An arginine stood at the edge of the binding site on this STAS domain-containing protein, offering a charged, hydrogen-bonding tip beside a largely helical patch of leucines and phenylalanine. Its partner was an 89-residue minibinder. Nothing was assayed: all structures and effects on binding were predicted by a model.

Target sequence: MEEAGLDVRVVDGAPTARIALSGRLDTVSAPAFQEQALSLVADATTFVLDCSELSYLSSAGLRTLLLIHKRLMAKGARLALDGVVSSVRDVLDLTGFSGIFDVLG

Starting binder: QRRKKYLRASRETYLEIFEEAVDADMPDSVSNAIFDLLTEAALKSSKDSPYVLIPLEKFEELVKNNPEAKEFFSEFLDEKFEVVEEEEN

Predicted complex (target, then binder):
């Protein structure tokens, strides 16, 4: 596995999608993650990102999460974030995105 | 030490800008630049404040370099932002 800064693992693909993230969701990693995540949105009734090993979330990462969430809302679903660590949680709180997503735990 | 100018927005307006920017018809690079500016402004603002302050100088550089951003923000500047001065260090 290449050290590209983010590892994306589909834990469960349908209909209760769960994707585990490890590393950094930033400008470099966001495009590939976005493509993978959006490919799962069409069949998802629930969509959970396991963020327990996500150590960094940039503005580009926030943009990607918001896009995924809006696509889910169009079909009556919501984006849930599980296991968010304090450094990422701080970003979500300060930007107000913790009020938009379902931040679990 | 001199006074600096900022665009001041409520946190509600601020979130609205993110939501509109992600849907706007603009290149991904421009949308990302908007997210960069707004995210940095939020992280530097006091979390107890009901407002976010966007450095005017950085905003002006963004719109100077990105015509799509200039057009996007033209709908916000007259009604949703206030230009304020704040003392710096």
């Amino acid at each position: 596995m290449e050290e590209a800064g983010l590892d994306v693992r589909v834990v469960d693909g349908a209909p209760t999608a769960r994707i585990a993230l490890s590393g950094r969701l930033d400008t470099v990693s966001a495009p590939a993650f976005q493509e993978q995540a959006l490919s799962l949105v069409a069949d998802a009734t629930t969509f959970v990102l396991d963020c327990s090993e996500l150590s960094y979330l940039s503005s580009a990462g926030l943009r990607t999460l918001l896009l995924i969430h809006k696509r889910l809302m169009a079909k009556g679903a919501r984006l849930a974030l599980d296991g968010v660590v304090s450094s990422v949680r701080d970003v979500l709180d300060l930007t107000g995105f913790s009020g938009i997503f379902d931040v679990l735990g | 030490q001199r006074r600096k100018k900022y665009l001041r927005a409520s946190r509600e307006t601020y979130l609205e800008i993110f939501e509109e920017a992600v849907d706007a018809d603009m290149p991904d690079s421009v949308s990302n630049a908007i997210f960069d500016l707004l995210t940095e402004a939020a992280l530097k603002s006091s979390k107890d404040s009901p407002y976010v302050l966007i450095p005017l100088e950085k905003f002006e550089e963004l719109v100077k370099n990105n015509p799509e951003a200039k057009e996007f923000f033209s709908e916000f500047l007259d009604e949703k932002f206030e230009v304020v001065e704040e003392e710096e260090n």

That arginine, target Arg63, met Asp28, Ser31 and Phe35 of the binder's helix 2. Binder helix 1 lay across target Leu66, Lys70 and Phe97. Each variant was compared with the parent sequence, the best design at that point, and only improvements were carried forward.

## Leu15Gln and Glu19Trp

For the Leu15Gln, Glu19Trp variant, predicted binding strength shrank sharply. In helix 1, Leu15 had rested on target Gly96 and Phe97, whereas glutamine only grazed Asp93 and Gly96. Tryptophan reached target Ile100 but gave up glutamate's contacts with Leu66 and Lys70, and the binder shifted. Either lost hydrophobic packing or added bulk could have been responsible.

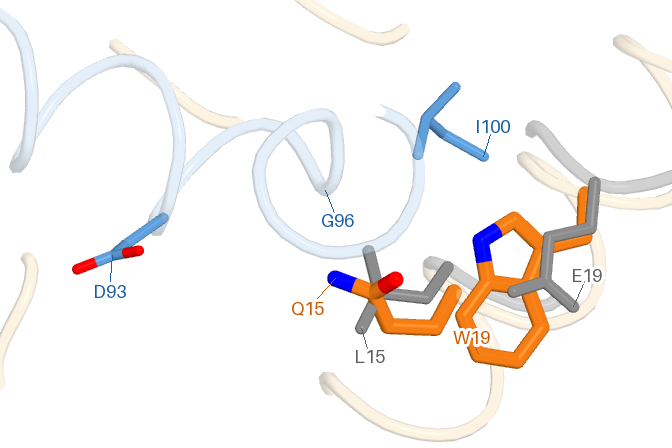
Leu15Gln and Glu19Trp near target Asp93, Gly96 and Ile100, with the old binder overlaid on the new pose (old side chains gray, new orange, target residues blue). In every panel, a dashed line is a polar contact in that particular model; some don't hold up in repeat predictions, and the text doesn't count them.

## Lys47Pro

When Lys47Pro was introduced, the computed verdict was essentially no change. This loop lysine had only brushed target Leu94. Proline settled against it, to no evident benefit.

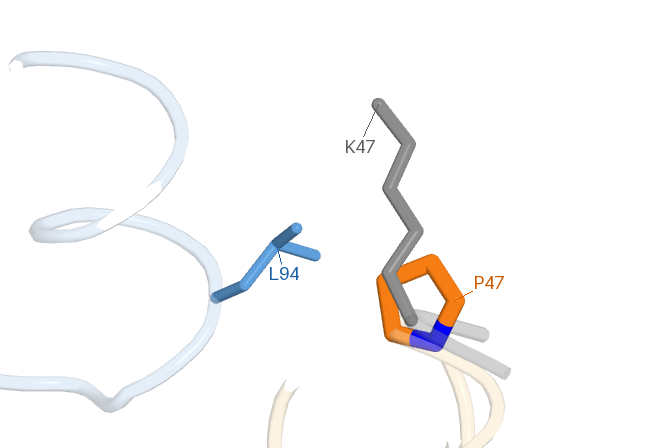
Lys47Pro beside target Leu94.

## Glu19Tyr and Ser31Gln

By the model's reckoning, the Glu19Tyr, Ser31Gln variant bound about as well as the parent sequence. Tyrosine kept the contacts of Glu19 and added packing against target Lys70 and Ile100. Gln31 preserved serine's hydrogen bond to target Arg63, and binder Asn32 gained another, but the richer contacts brought no clear advantage.

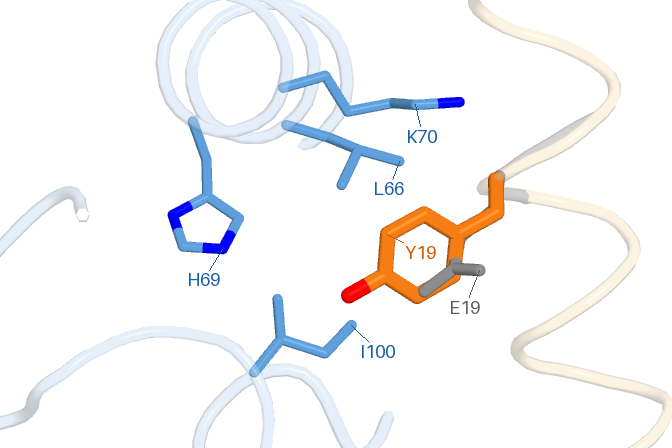
Glu19Tyr among target Leu66, His69, Lys70 and Ile100.

## Val22Phe and Leu43Ala

For the Val22Phe, Leu43Ala variant, expected binding fell steeply. Val22 in helix 1 had nestled against target Leu66, Leu67 and Lys70, and Leu43 in helix 2 against Leu94. The variant could not be placed reliably, so crowding by the ring and lost packing at alanine both remained conjectures.

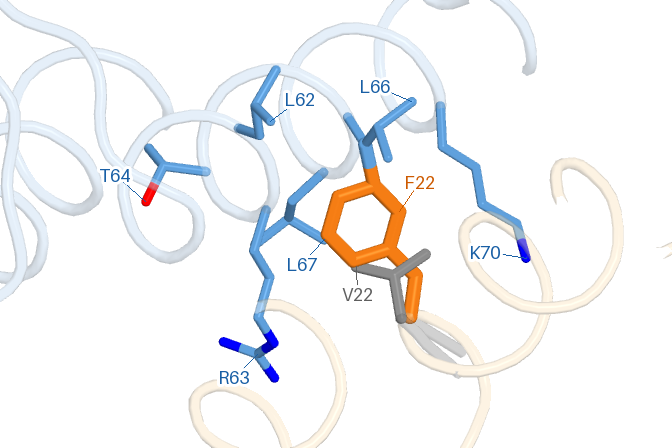
Val22Phe with nearby target residues, including Leu66, Leu67 and Lys70.

## Glu19Leu and Asp28Ser

With Glu19Leu and Asp28Ser introduced, the prediction was impaired binding. Leu19 retained the contact with target Leu66 and the backbone hydrogen bond to Lys70. Ser28 scarcely reached target Arg63, with which aspartate had formed a salt bridge. Losing that charge pair seemed the likelier cause, although it was not tested alone.

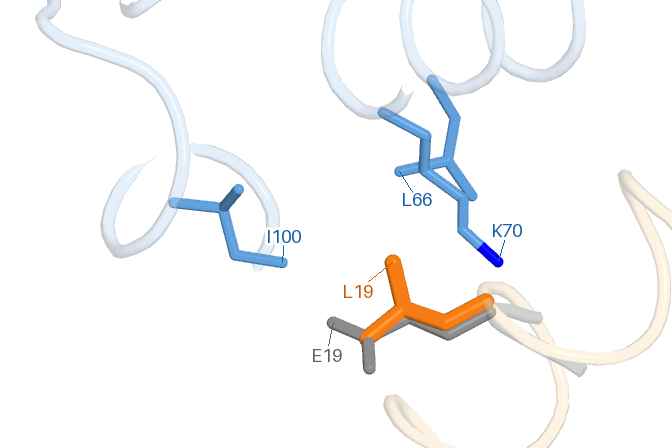
Glu19Leu beside target Leu66, Lys70 and Ile100.

## Asp36Glu

The model rated the Asp36Glu variant about level with the parent sequence. Asp36 in helix 2 had hydrogen-bonded to target Ser59, which the longer glutamate hardly touched. That bond therefore appeared dispensable.

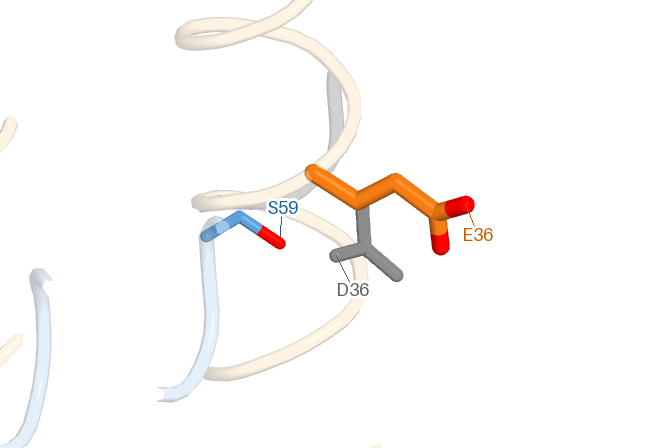
Asp36Glu beside target Ser59.

## Ser31Gln and Asp36Glu

For the Ser31Gln, Asp36Glu variant, predicted binding strength grew, and it became the parent sequence. Gln31 maintained the hydrogen bond and packing at target Arg63, while Glu36 again let go of Ser59. Binder Asn32 gained a hydrogen bond to Arg63 and binder Leu15 reached target Ile100, although some contact with target Lys70 was lost.

A fuller ring of hydrogen-bond acceptors plausibly suited the arginine. Yet neither mutation had helped in its earlier setting, and the contacts did not fully explain why the pair did.

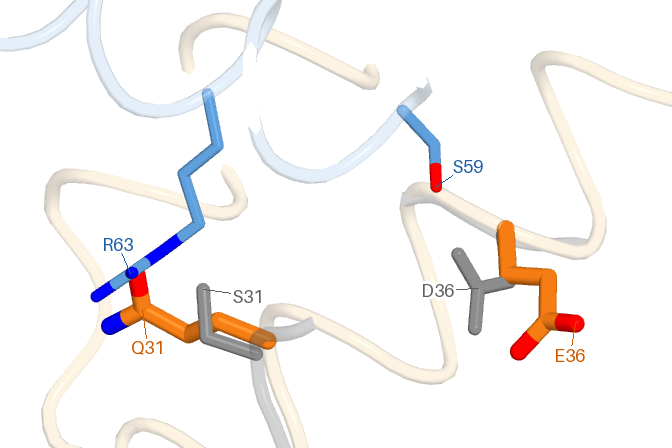
Ser31Gln and Asp36Glu with target Ser59 and Arg63.

## Thr39Val

When Thr39Val was introduced, modelled binding hardly changed. Valine, similar in shape to threonine, kept this helix 2 position against target Ser59 and Leu62 and added Thr95, while some packing elsewhere lapsed. The hydroxyl appeared unnecessary.

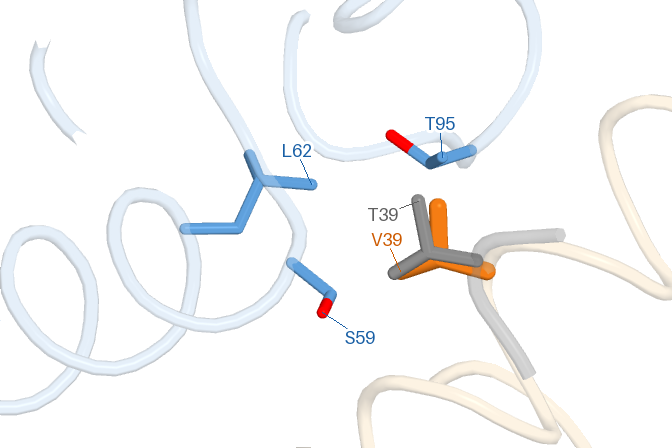
Thr39Val near target Ser59, Leu62 and Thr95.

## Gln31Met

By the model's estimate, the Gln31Met variant was a far weaker binder than the parent sequence. Methionine still lay against target Arg63 but lacked the hydrogen bond that both serine and glutamine had made. Binder Asp28 also lost its packing there. The position seemed to need a polar partner for the guanidinium group, beyond mere contact.

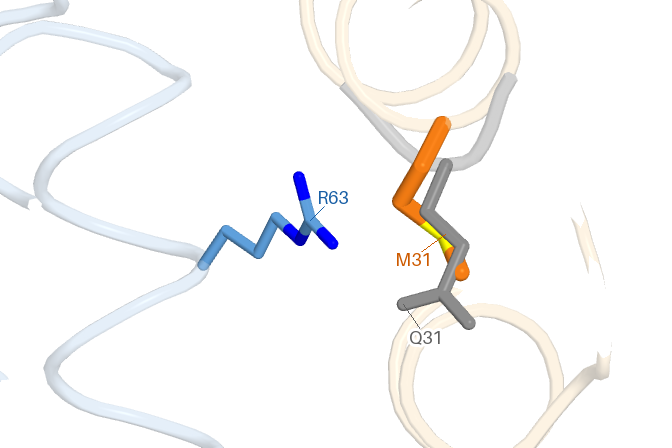
Gln31Met beside target Arg63.

## Phe18Tyr

For the Phe18Tyr variant, computed binding strength dropped sharply. Phe18 in helix 1 had leaned on target Phe97. Tyrosine instead met target Leu66 and Arg63, hydrogen-bonding to the latter. Its hydroxyl may have been ill suited to the nonpolar surroundings, and the new bond evidently did not compensate.

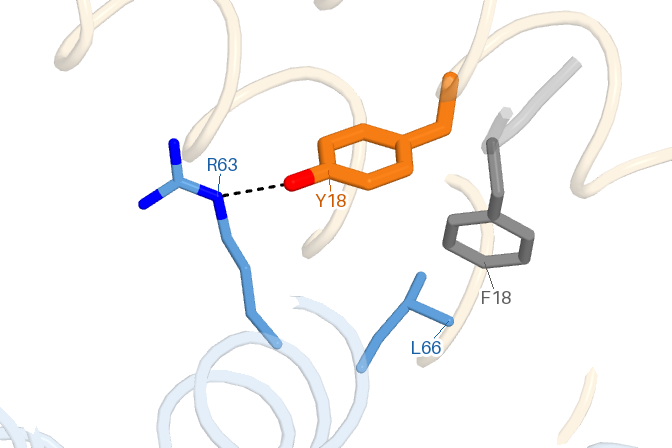
Phe18Tyr near target Arg63 and Leu66, with the old binder overlaid on the new pose.

## Phe18Leu

With Phe18Leu introduced, the predicted verdict was improvement, and the mutation joined the parent sequence. Leucine preserved the contact with target Phe97. Binder Tyr14 now packed against target Thr95 and hydrogen-bonded to its backbone, and binder Glu19 regained its backbone bond to Lys70, although helix 2 shed some packing. A smaller, still nonpolar side chain may have let helix 1 seat more comfortably.

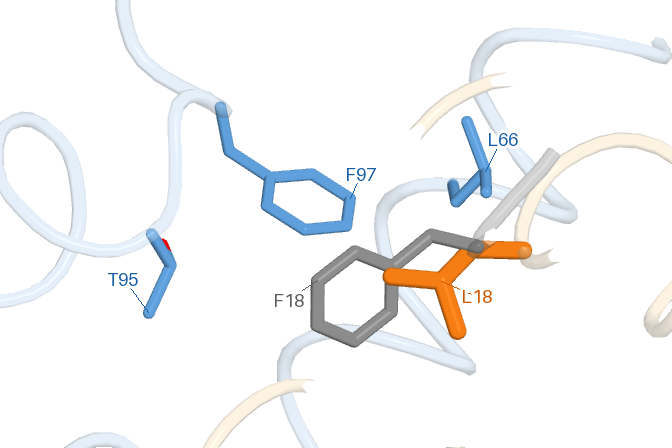
Phe18Leu among target Leu66, Thr95 and Phe97.

## Tyr14His and Glu19Gln

The model judged the Tyr14His, Glu19Gln variant a weaker binder than the parent sequence. The shorter histidine only skimmed target Thr95, losing tyrosine's packing and hydrogen bond. Gln19 stayed on target Leu66 but lacked the backbone bond to Lys70. This variant alone could not separate the losses.

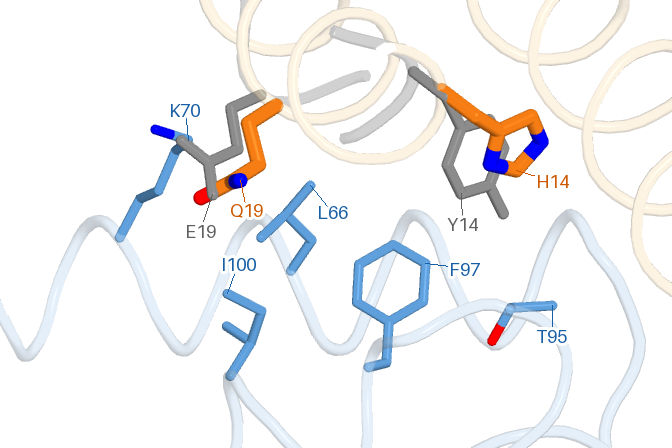
Tyr14His and Glu19Gln with target Leu66, Lys70, Thr95, Phe97 and Ile100.

## Glu19Gln and Glu60Leu

For the Glu19Gln, Glu60Leu variant, predicted binding strength persisted. Gln19 again kept target Leu66 and lost the bond to Lys70, while binder position 60, in helix 3, made no lasting target contact in either form. This tolerance pointed to Tyr14His as the probable liability in the preceding variant.

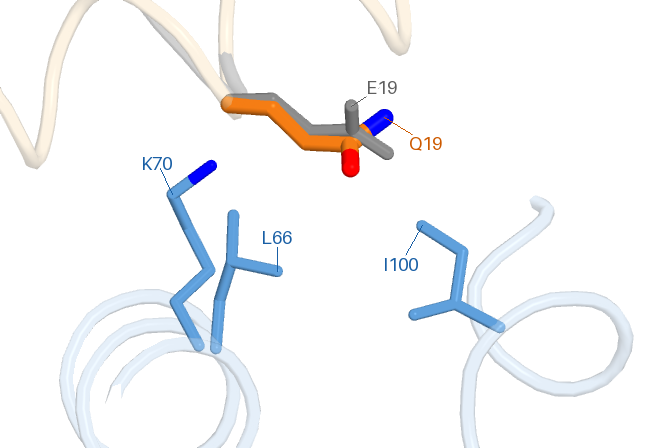
Glu19Gln near target Leu66, Lys70 and Ile100.

## Leu18Phe and Asn32Gln

When Leu18Phe and Asn32Gln were introduced, the computed verdict was severe impairment. Phenylalanine still met target Phe97, but binder Tyr14 lost its hold on Thr95, mirroring the earlier gain. Gln32 left target Arg63 to hydrogen-bond with Ser59 and rest on Ala60. Undoing a favorable mutation probably explained part of the loss, and diverting the amide may have deepened it.

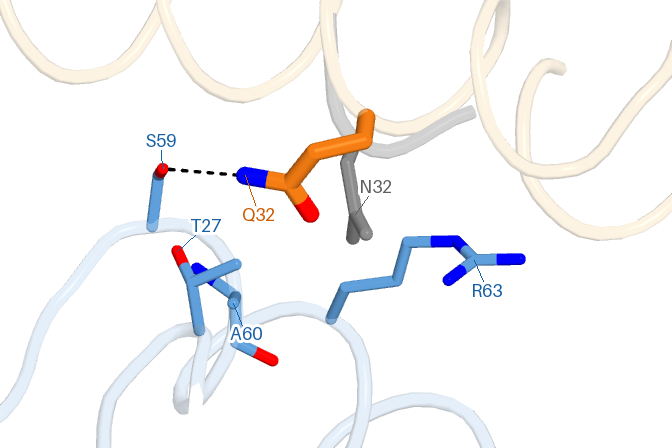
Asn32Gln among target Thr27, Ser59, Ala60 and Arg63.

## Arg3Leu

By the model's reckoning, the Arg3Leu variant was about as good a binder as the parent sequence. Neither side chain at this position in strand 1 steadily engaged the target.

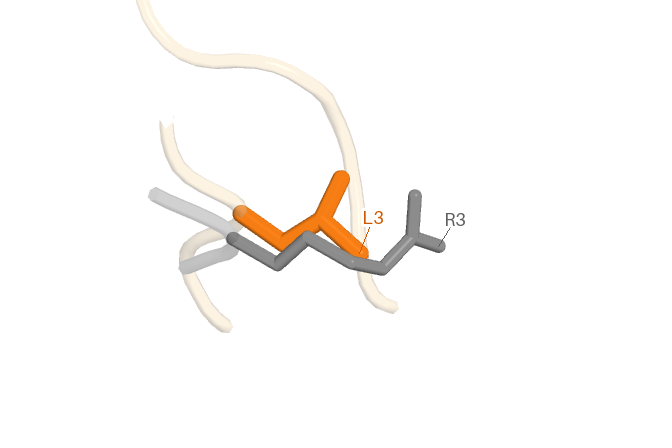
Arg3Leu, with no target residue near enough to be drawn.

## Thr39Val and Asn66Tyr

For the Thr39Val, Asn66Tyr variant, expected binding held roughly steady. Valine kept target Leu62 and added Ser59, while binder Phe35 slipped off Leu62. Binder position 66, in a loop, had no stable target contact before or after. Threonine and valine again looked interchangeable.

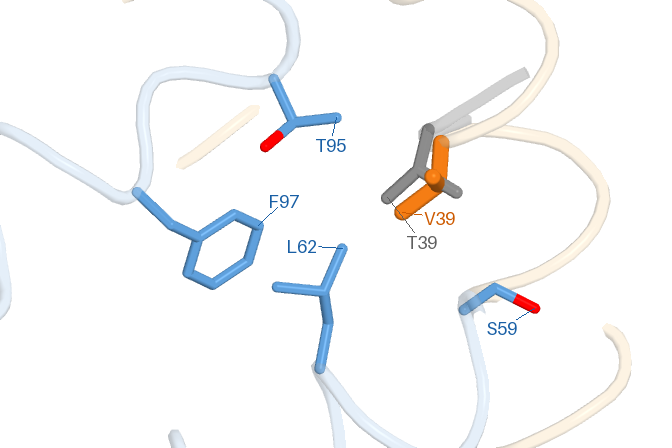
Thr39Val near target Ser59, Leu62, Thr95 and Phe97.

## Glu19Asp and Phe35Glu

With Glu19Asp and Phe35Glu introduced, predicted binding was greatly impaired. Phe35 had spanned target Ser59, Leu62, Arg63 and Leu66. Glutamate kept only Leu66 and formed a salt bridge with target Lys70, while Asp19 disengaged from both and the binder shifted. A charge on this hydrophobic patch was probably costly, although the shortening at position 19 could have contributed.

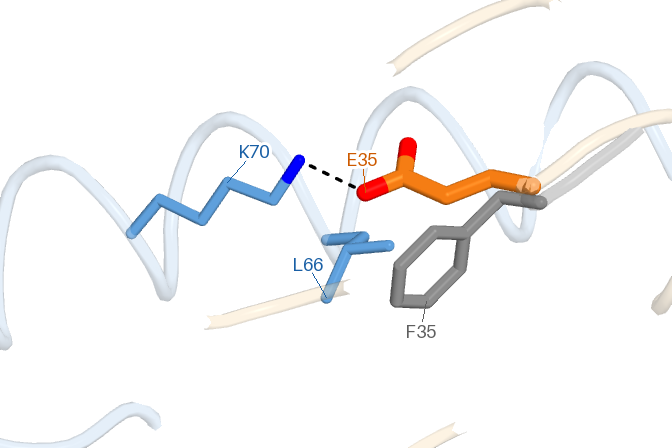
Phe35Glu near target Leu66 and Lys70, with the old binder overlaid on the new pose.

## Phe35Leu and Leu43Val

The model rated the Phe35Leu, Leu43Val variant a far weaker binder than the parent sequence. Of the ring's contacts, Leu35 retained only target Arg63, and Val43 scarcely reached target Leu94 and Thr95, which leucine had covered. Binder Asn32 also lost Arg63. Hydrophobic character without sufficient reach seemed inadequate, though neither mutation was isolated.

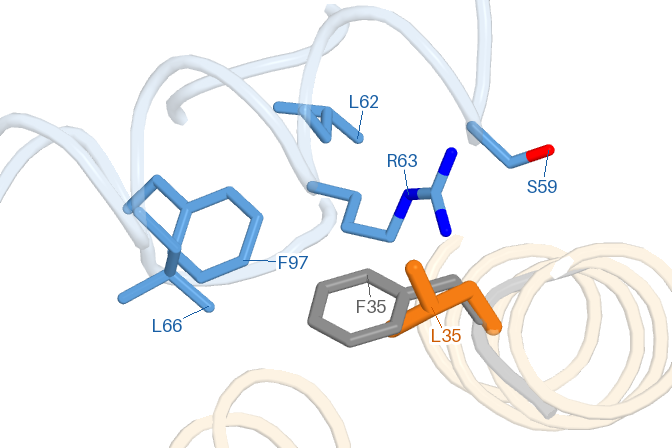
Phe35Leu among target Ser59, Leu62, Arg63, Leu66 and Phe97.

## The resulting design

The best design carried Phe18Leu, Ser31Gln and Asp36Glu. It was predicted to bind far better than the starting binder, through a confidently modelled interface.

Final binder: QRRKKYLRASRETYLEILEEAVDADMPDSVQNAIFELLTEAALKSSKDSPYVLIPLEKFEELVKNNPEAKEFFSEFLDEKFEVVEEEEN

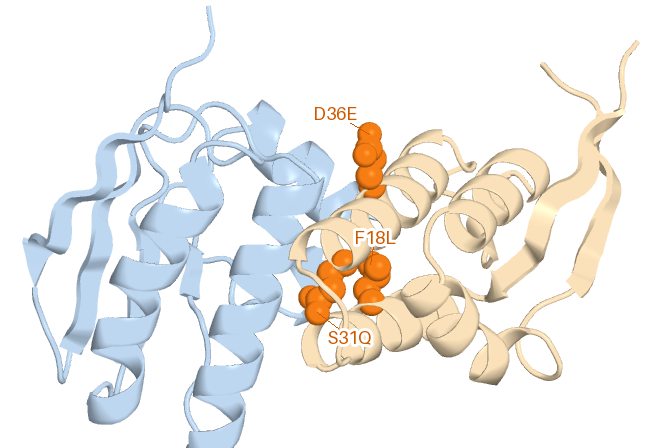
The final complex, with the target pale blue, the binder pale orange and the side chains that differ from the start as orange spheres.

The predictions favored polar partners around target Arg63: a carboxylate at binder position 28, glutamine at 31 and asparagine at 32. Beside these, they favored nonpolar side chains of fitting size, with binder Leu18 on target Phe97, Leu15 on Phe97 and Ile100, Val22 on Leu66 and Lys70, Phe35 across Leu62 and Leu66, and Leu43 on Leu94 and Thr95. Binder Tyr14 bonded to the backbone of target Thr95, and binder Asp23 paired with target Lys70. Single mutations supported the preferences at positions 18 and 31, while the others rested on paired mutations or contacts alone.

Binder positions 3, 36, 39, 47, 60 and 66 tolerated the substitutions tried, and position 19 accepted tyrosine or glutamine. The predictions disfavored a tyrosine at position 18, along with variants that withdrew polar partners from the arginine, enlarged Val22, or made the main hydrophobic contacts at 15, 35 and 43 shorter or polar.